# Reshaping a minibinder against a phosphohistidine phosphatase

The binder covers a surface of *Sphingobacterium* phosphohistidine phosphatase formed by loops near the C-terminus, an adjoining strand and nearby helices. This patch mixes hydrophobic side chains, acidic groups and exposed backbone.

Target sequence: MDNSKKLYIIRHAKAETIPGINDFDRALTSDGIQQAKQVAAKLSAKLTLDENSMVISSPANRALQTTRIFLDVMGSSSFDIQIEETIYECTYKHMLSIINAIPDHVNHVLLFGHNPTLTDLVEYLTRKAAYLRTSSCAEIRLDGGFTFHMLSGNCADLVQIID

Starting binder, a helical protein of 87 residues: MLSKEERYEKAKEFAREFFREQLINRGLDEYLNNPKFMQALMDRGVKIALNYLKEQGVDIDAMSKKQKRELKKMLFQLLEEVEKEFQ

Structure prediction before any mutation:
């Protein structure tokens, strides 16, 4: 039985590019909303959030919208979202430091953010070059005996890309 | 083109780098007295070495039990060497 911890790395869905709109405030397109719902439905079929789960998101509007769509589809609309201000502009090493601070009891983490940082992080953790399209979810499995605090280079497996 | 011996040495080097990252760079040597962590660390090291060999054309499914056991012994020795680097 696989009791390994899992990290789900999710790139925000497709966002509008309207002149004059602040990048931070860009909203999802109608296609982006549909895209997020489809991926979230696939994730919902295999994951139920509980008290040993965490949801972490960039503060950017497009990331929070994506996060709330995933939670709604997963039947978890009231689940707490940990907003990490620095994810909006960070390196994959900084994102790793956020992951390394996750408490030991946590078994499943959803992490919503931006490329190229997410793609770089997946490659760092798994040694697999896997480009993440909008709404894509990289399912990453930690080896038994490892916690999120211990996560570093080449320490985990890329199970699949859900897109 | 690497020789068979060079491919095995490179595979060991990748495992050594992984052990160094965990024990030295991340400071996780304190967990070595935990059997579950020790087993996970060794299992990942073996997987890293075997994955490299497979990428280099070695038929790892055809390796005998003896060959796999010898690889594991060599990697355990590497782990011990890395552990001693910071004592």

Structures and binding outcomes here all come from prediction, with nothing measured in the laboratory. Each mutant is made from the best design so far and compared with it. All replacements are in the binder, and residues numbered above 87 belong to the target.

## F37D

Problem: What happens when aspartate replaces the aromatic F37 in helix 3?

Solution: Predicted affinity falls. F37 rests against target F146 and M150, whereas the mutant cannot be placed reliably on the target. A charged group probably suits this hydrophobic patch poorly, and F37 stays.

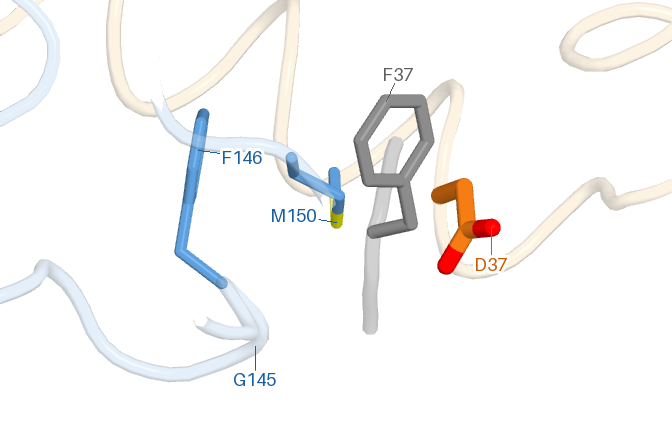
F37D, with the old side chain in gray, the new one in orange, and target G145, F146 and M150 in blue. The close-ups each come from a single predicted structure, whose polar contacts are dashed; the text counts only contacts that most of the models share.

## R26A

Problem: How does trimming R26 in helix 1 to alanine affect binding?

Solution: The mutant is predicted to bind more weakly. R26 hydrogen-bonds to target N100 and the backbone of H149 and L151, and lies against S152. A methyl group cannot supply those bonds, which may explain why no dependable complex emerges. The replacement is dropped.

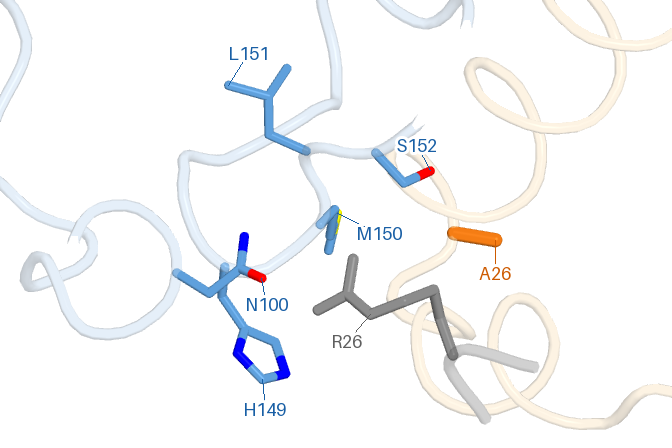
R26A overlaid on the earlier pose, near target N100, H149, L151 and S152.

## L41Q

Problem: What follows from exchanging L41 in helix 3 for glutamine?

Solution: The replacement is predicted to be harmful. L41 only grazes target F146, yet with glutamine the binding arrangement becomes uncertain. So light a contact hardly explains this, though leucine may also support the binder's own packing. L41 remains.

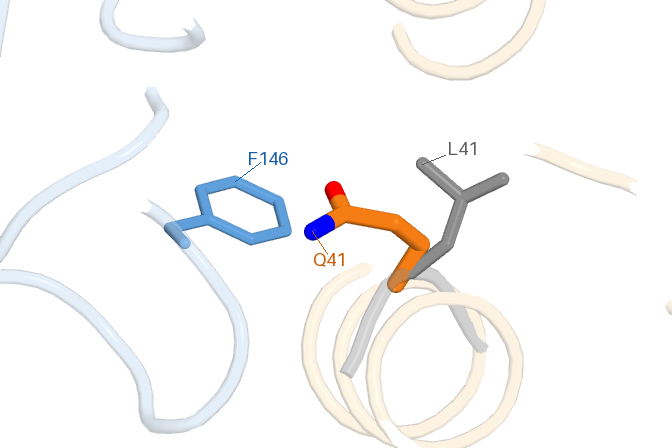
L41Q overlaid on the earlier pose, beside target F146.

## R44K

Problem: How does lysine compare with R44 in helix 3?

Solution: It is expected to reduce affinity. R44 forms salt bridges with target D143 and D157 and touches C155 and A156. Lysine keeps the charge but yields no reliable placement, suggesting that arginine's broad, hydrogen-bonding tip matters. The starting design stands.

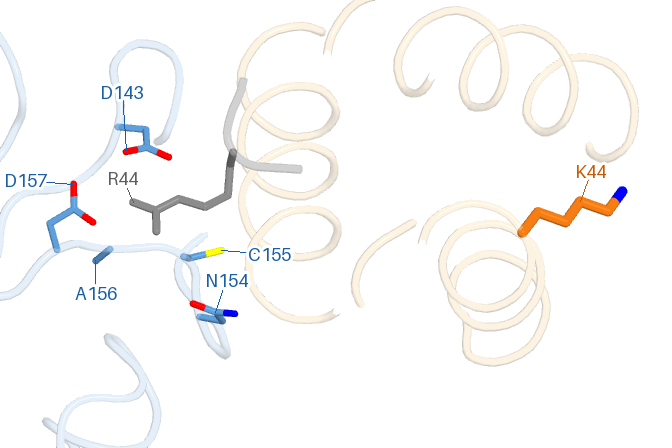
R44K overlaid on the earlier pose, near target D143, C155, A156 and D157.

## R7K and N25H

Problem: What is the effect of combining R7K and N25H in helix 1?

Solution: Predicted affinity rises, and both replacements are carried forward. Neither residue at position 7 has a lasting target contact, nor does N25. H25, however, lies against target L96 and S152 and hydrogen-bonds to N100 and the L151 backbone.

Elsewhere, binder E30 gains a bond to H149 and R44 reaches F146 and the N154 backbone, while R26 lets go of L151 and S152, and L28 of M150. Histidine's polar ring offers both packing and bonding, a plausible explanation, but neither replacement is tested alone.

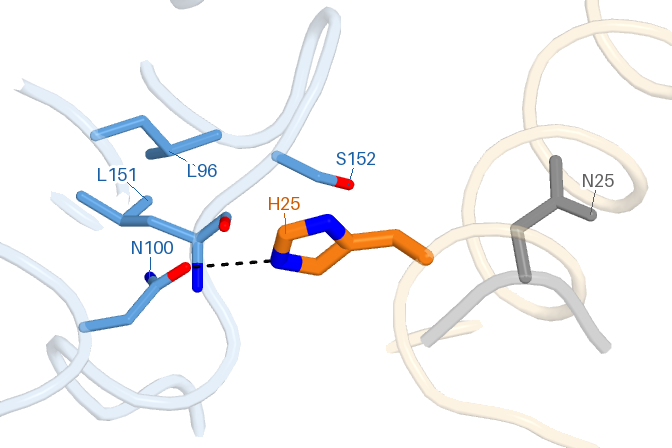
N25H with target L96, N100, L151 and S152.

## Q22N

Problem: What does shortening Q22 in helix 1 to asparagine do?

Solution: The mutant is predicted to bind more tightly and becomes the best design so far. Q22 hydrogen-bonds to target S152 and rests on C155, while N22 only brushes these residues, F146, M150 and G153. Binder K47 gains packing with D143, but H25 loses its L151 bond and R44 its packing with C155 and A156. The shorter amide may fit more easily, although the contacts do not clearly explain the gain.

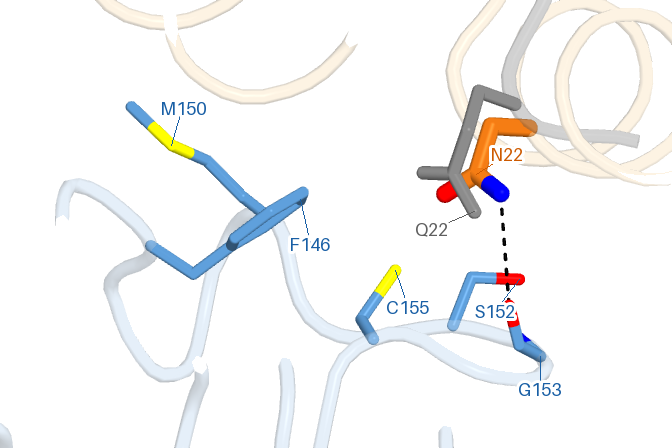
Q22N with target F146, M150, S152, G153 and C155.

## E21Y and R26K

Problem: How does the binder respond to E21Y and R26K, both in helix 1?

Solution: The pair is expected to reduce affinity and is set aside. Y21 lies against target Y124 and G153 but lacks glutamate's salt bridge to K93 and hydrogen bond to Y124. K26 retains the H149 backbone bond and M150 contact while losing arginine's other contacts with H149. Binder N22 gains a bond to S152. Losses at either replaced position could be responsible.

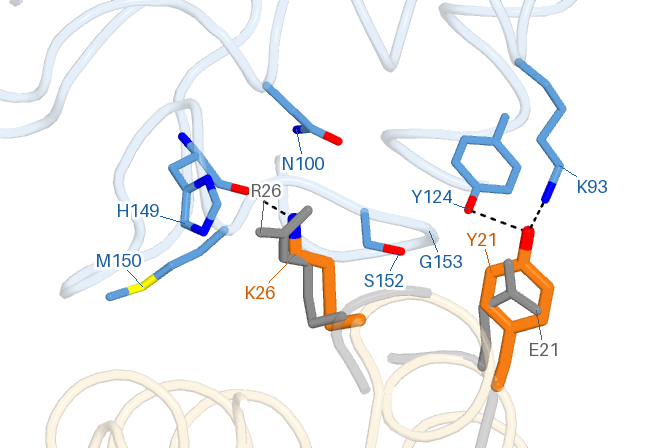
E21Y and R26K with target K93, Y124, H149, M150 and G153.

## F18Y and H25Y

Problem: What happens when F18 and H25 in helix 1 both become tyrosine?

Solution: Predicted affinity falls, so neither is kept. Y18 still meets target N154 and C155, and Y25 preserves the contacts with L96, N100 and S152. Nearby, however, binder E21 loses its hold on K93 and Y124. The larger side chains may disturb this neighbor, though their separate effects are unknown.

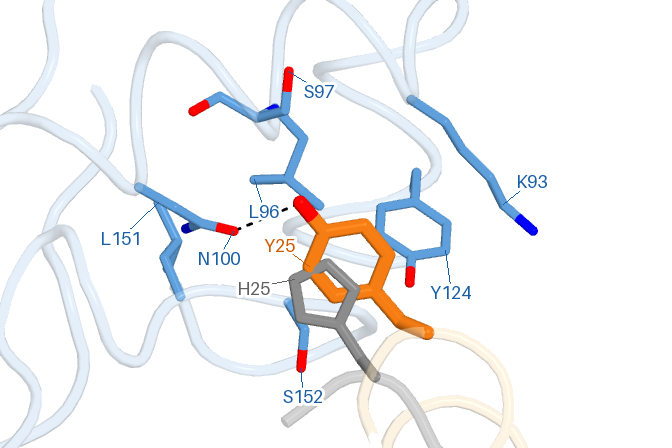
H25Y with target K93, L96, N100, Y124 and S152.

## H25N and R44K

Problem: What comes of pairing H25N in helix 1 with R44K in helix 3?

Solution: The mutant is predicted to bind far more weakly and is discarded. H25 engages target L96, N100 and S152. R44 bridges D143 and D157, leans on F146 and hydrogen-bonds to N154 and the A156 backbone. With both replaced, no trustworthy complex appears. This agrees with the earlier R44K result but leaves the share of H25N unresolved.

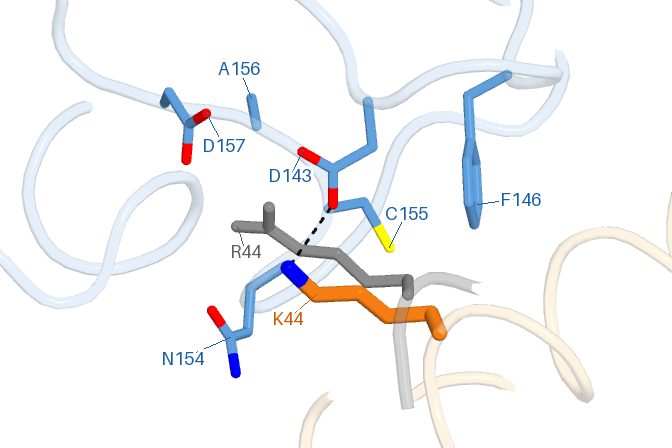
R44K with target D143, F146, N154, A156 and D157.

## R26H

Problem: How does histidine fare in place of R26 in helix 1?

Solution: It is expected to enhance affinity and is adopted. Arginine hydrogen-bonds to target H149 and lies along H149 and M150. H26 still touches M150 but bonds to the backbone of M150 and L151, while binder K47 loses its packing with D143. A compact ring may meet this backbone with less loss of flexibility than a long chain, while offering bonds that alanine cannot.

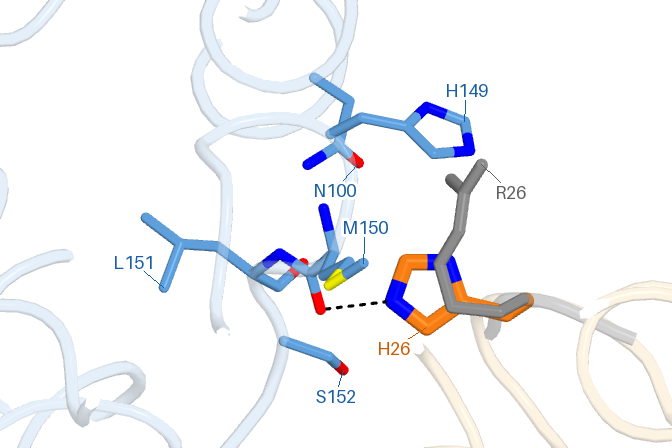
R26H with target H149, M150 and L151.

## N22D

Problem: What follows when N22 in helix 1 becomes aspartate?

Solution: Predicted affinity falls sharply. In the best design so far, N22 hydrogen-bonds to the backbone of target G153, whereas the mutant's position on the target is uncertain. Aspartate is similar in size, but its charged side chain cannot donate a hydrogen bond and is probably costly to bury here. N22 is retained.

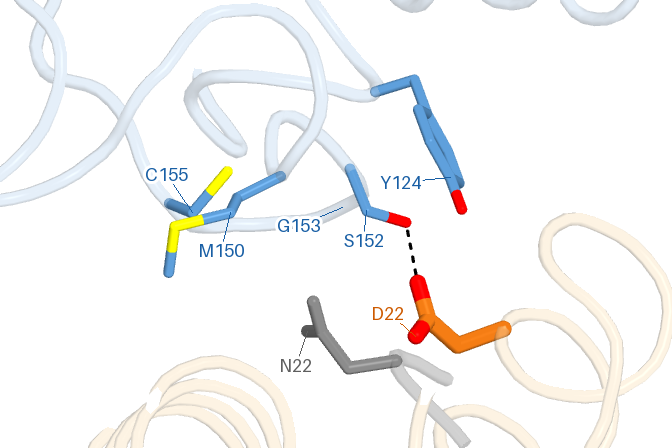
N22D with target Y124, M150, S152, G153 and C155.

## F37L

Problem: What does exchanging F37 in helix 3 for leucine do?

Solution: The replacement is predicted to be helpful and is carried forward. Both side chains rest on target M150. Binder K47 regains packing with D143, while H26 loses its L151 bond and A40 its contact with G145. Unlike aspartate, leucine keeps the site hydrophobic. It may fit better than the ring, though the contacts do not establish why.

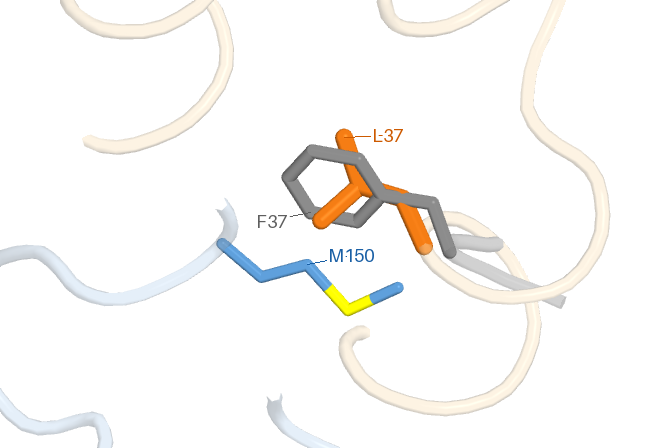
F37L beside target M150.

## I24E

Problem: How does a glutamate in place of I24 in helix 1 affect binding?

Solution: It is predicted to be harmless, with little change either way. Neither residue contacts the target consistently, which may explain the tolerance. With no clear gain, I24 stays.

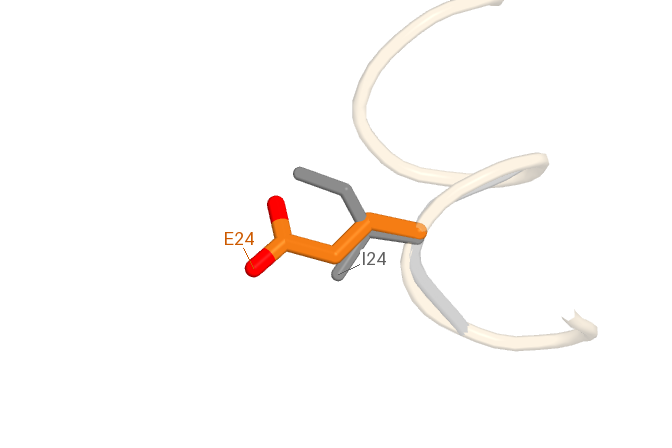
I24E, with no target residue close enough to draw.

## D29E and K68L

Problem: What is the combined effect of D29E in helix 2 and K68L in helix 4?

Solution: The pair is expected to reduce affinity greatly, and neither is kept. D29 and K68 have no persistent target contacts, yet the mutant has no well-defined binding arrangement. The contacts offer no explanation, and the cause may lie within the binder.

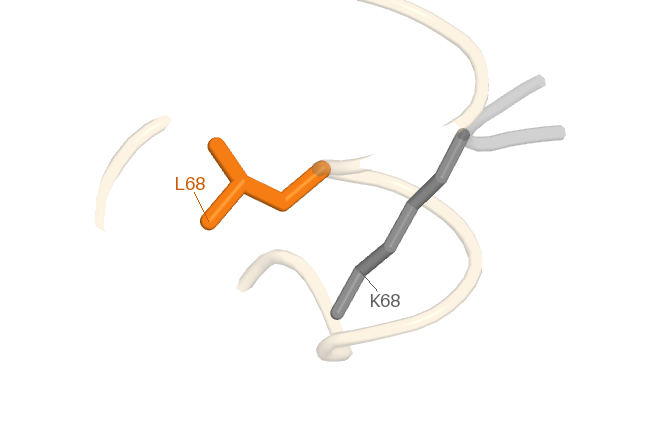
K68L overlaid on the earlier pose, with no target residue nearby.

## N22Y and E30M

Problem: How do N22Y in helix 1 and E30M in helix 2 perform together?

Solution: The mutant is predicted to bind more weakly and is dropped. Y22 trades the bond to the target G153 backbone for one to the M150 backbone, and presses against F146, M150, S152 and C155. M30 exchanges a hydrogen bond to H149 for packing with H149 and M150.

Binder H26 and A40 recover their L151 and G145 contacts, while E21 leaves K93 and Y124 for a salt bridge with R127. Added packing apparently does not offset the disrupted polar contacts, but neither replacement can be singled out.

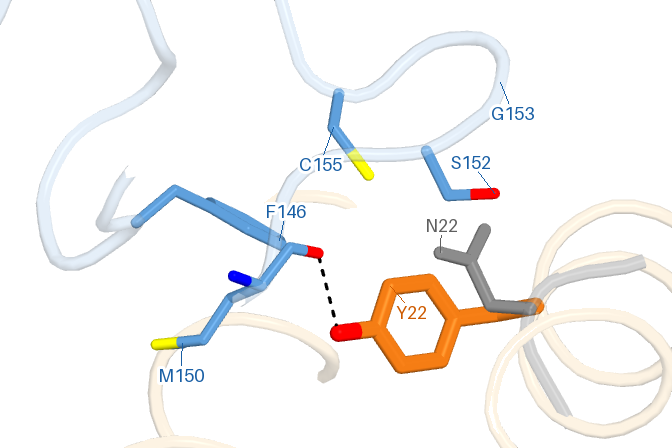
N22Y with target F146, M150, S152, G153 and C155.

## F76Y

Problem: What happens when F76 in helix 4 gains a hydroxyl to become tyrosine?

Solution: Predicted affinity falls steeply, so F76 remains. Neither ring holds a contact with the target. Binder E21 nevertheless loses K93 and Y124, while N22, Y31 and A40 gain contacts with S152, M150 and G145, respectively. The hydroxyl may alter helix packing and shift the interface indirectly.

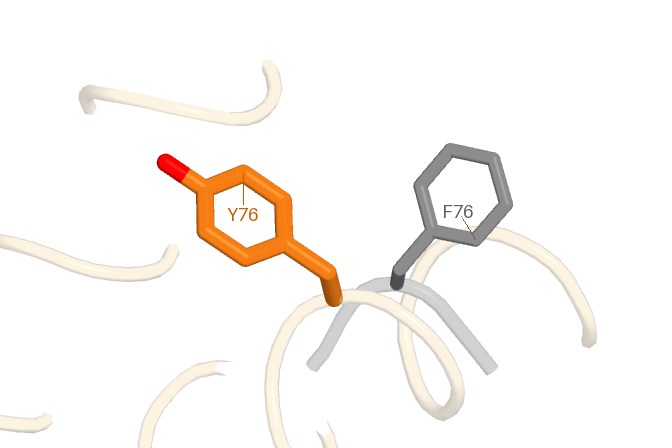
F76Y with the old binder overlaid on the new pose and no target residue nearby.

## Q87I

Problem: What does isoleucine do in place of Q87, in the binder's terminal loop?

Solution: It is predicted to be very harmful and is not adopted. Neither residue engages the target steadily, although binder E30 loses its bond to H149 and L41 its contact with F146. How the replacement causes these losses is unclear.

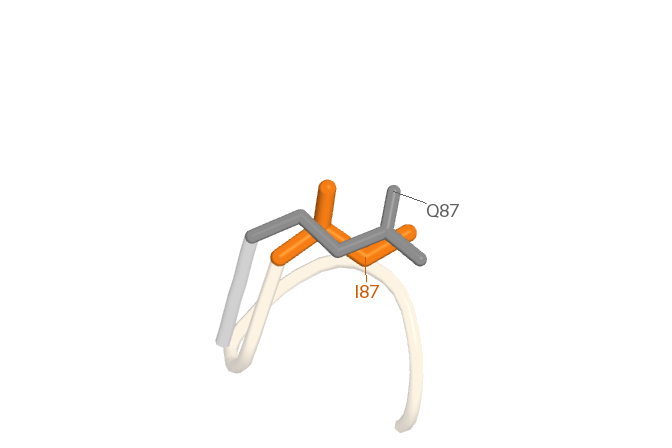
Q87I, with no target residue close enough to draw.

## K68L

Problem: How does K68L in helix 4 behave on its own?

Solution: The mutant is predicted to bind far more weakly, so K68 stays. Lysine has no lasting target contact, yet leucine again leaves the complex uncertain. K68L is therefore enough to cause a large predicted loss without D29E, perhaps because lysine helps maintain the binder's fold.

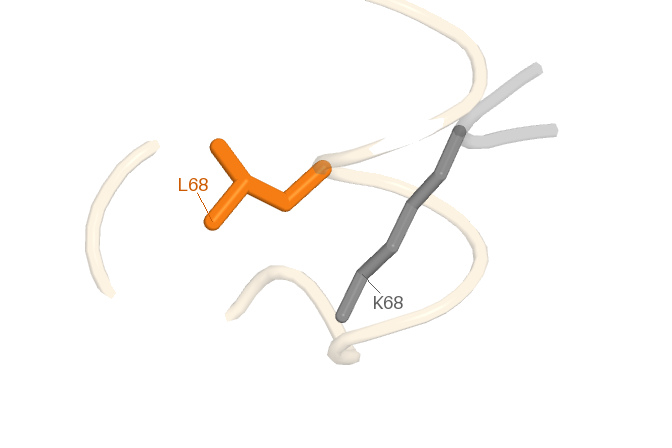
K68L overlaid on the earlier pose, with no target residue in view.

## What this target wants from a binder

The best design overall carries R7K, Q22N, N25H, R26H and F37L. It is predicted to bind far more tightly than the start, with a confidently modelled interface.

Final sequence: MLSKEEKYEKAKEFAREFFRENLIHHGLDEYLNNPKLMQALMDRGVKIALNYLKEQGVDIDAMSKKQKRELKKMLFQLLEEVEKEFQ

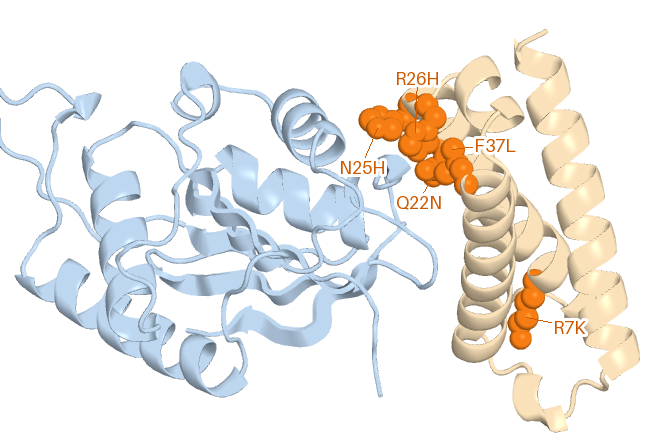
The final complex, with the target in pale blue, the binder in pale orange and side chains that differ from the start as orange spheres.

Along binder helix 1, the predictions favor compact polar side chains: a neutral amide at 22 for the target G153 backbone, histidine at 26 for M150 and its backbone, and probably histidine at 25 for L96, N100 and S152. Around them, the favored design places F18 against N154 and C155, E21 against K93 and Y124, and E30 against H149, although these positions are never varied alone.

On helix 3, the predictions favor leucines at 37 and 41 over target M150 and F146. They also favor arginine at 44, where it links the acidic D143 and D157 and bonds to nearby backbone. Binder A40, K47 and I48 complete this face.

The predictions argue against aspartate at 22 or 37, alanine at 26, glutamine at 41 and lysine at 44, and no mutant that adds an interface tyrosine comes out ahead. They also favor keeping K68, F76 and Q87, a reminder that a position without target contacts is not necessarily free to change.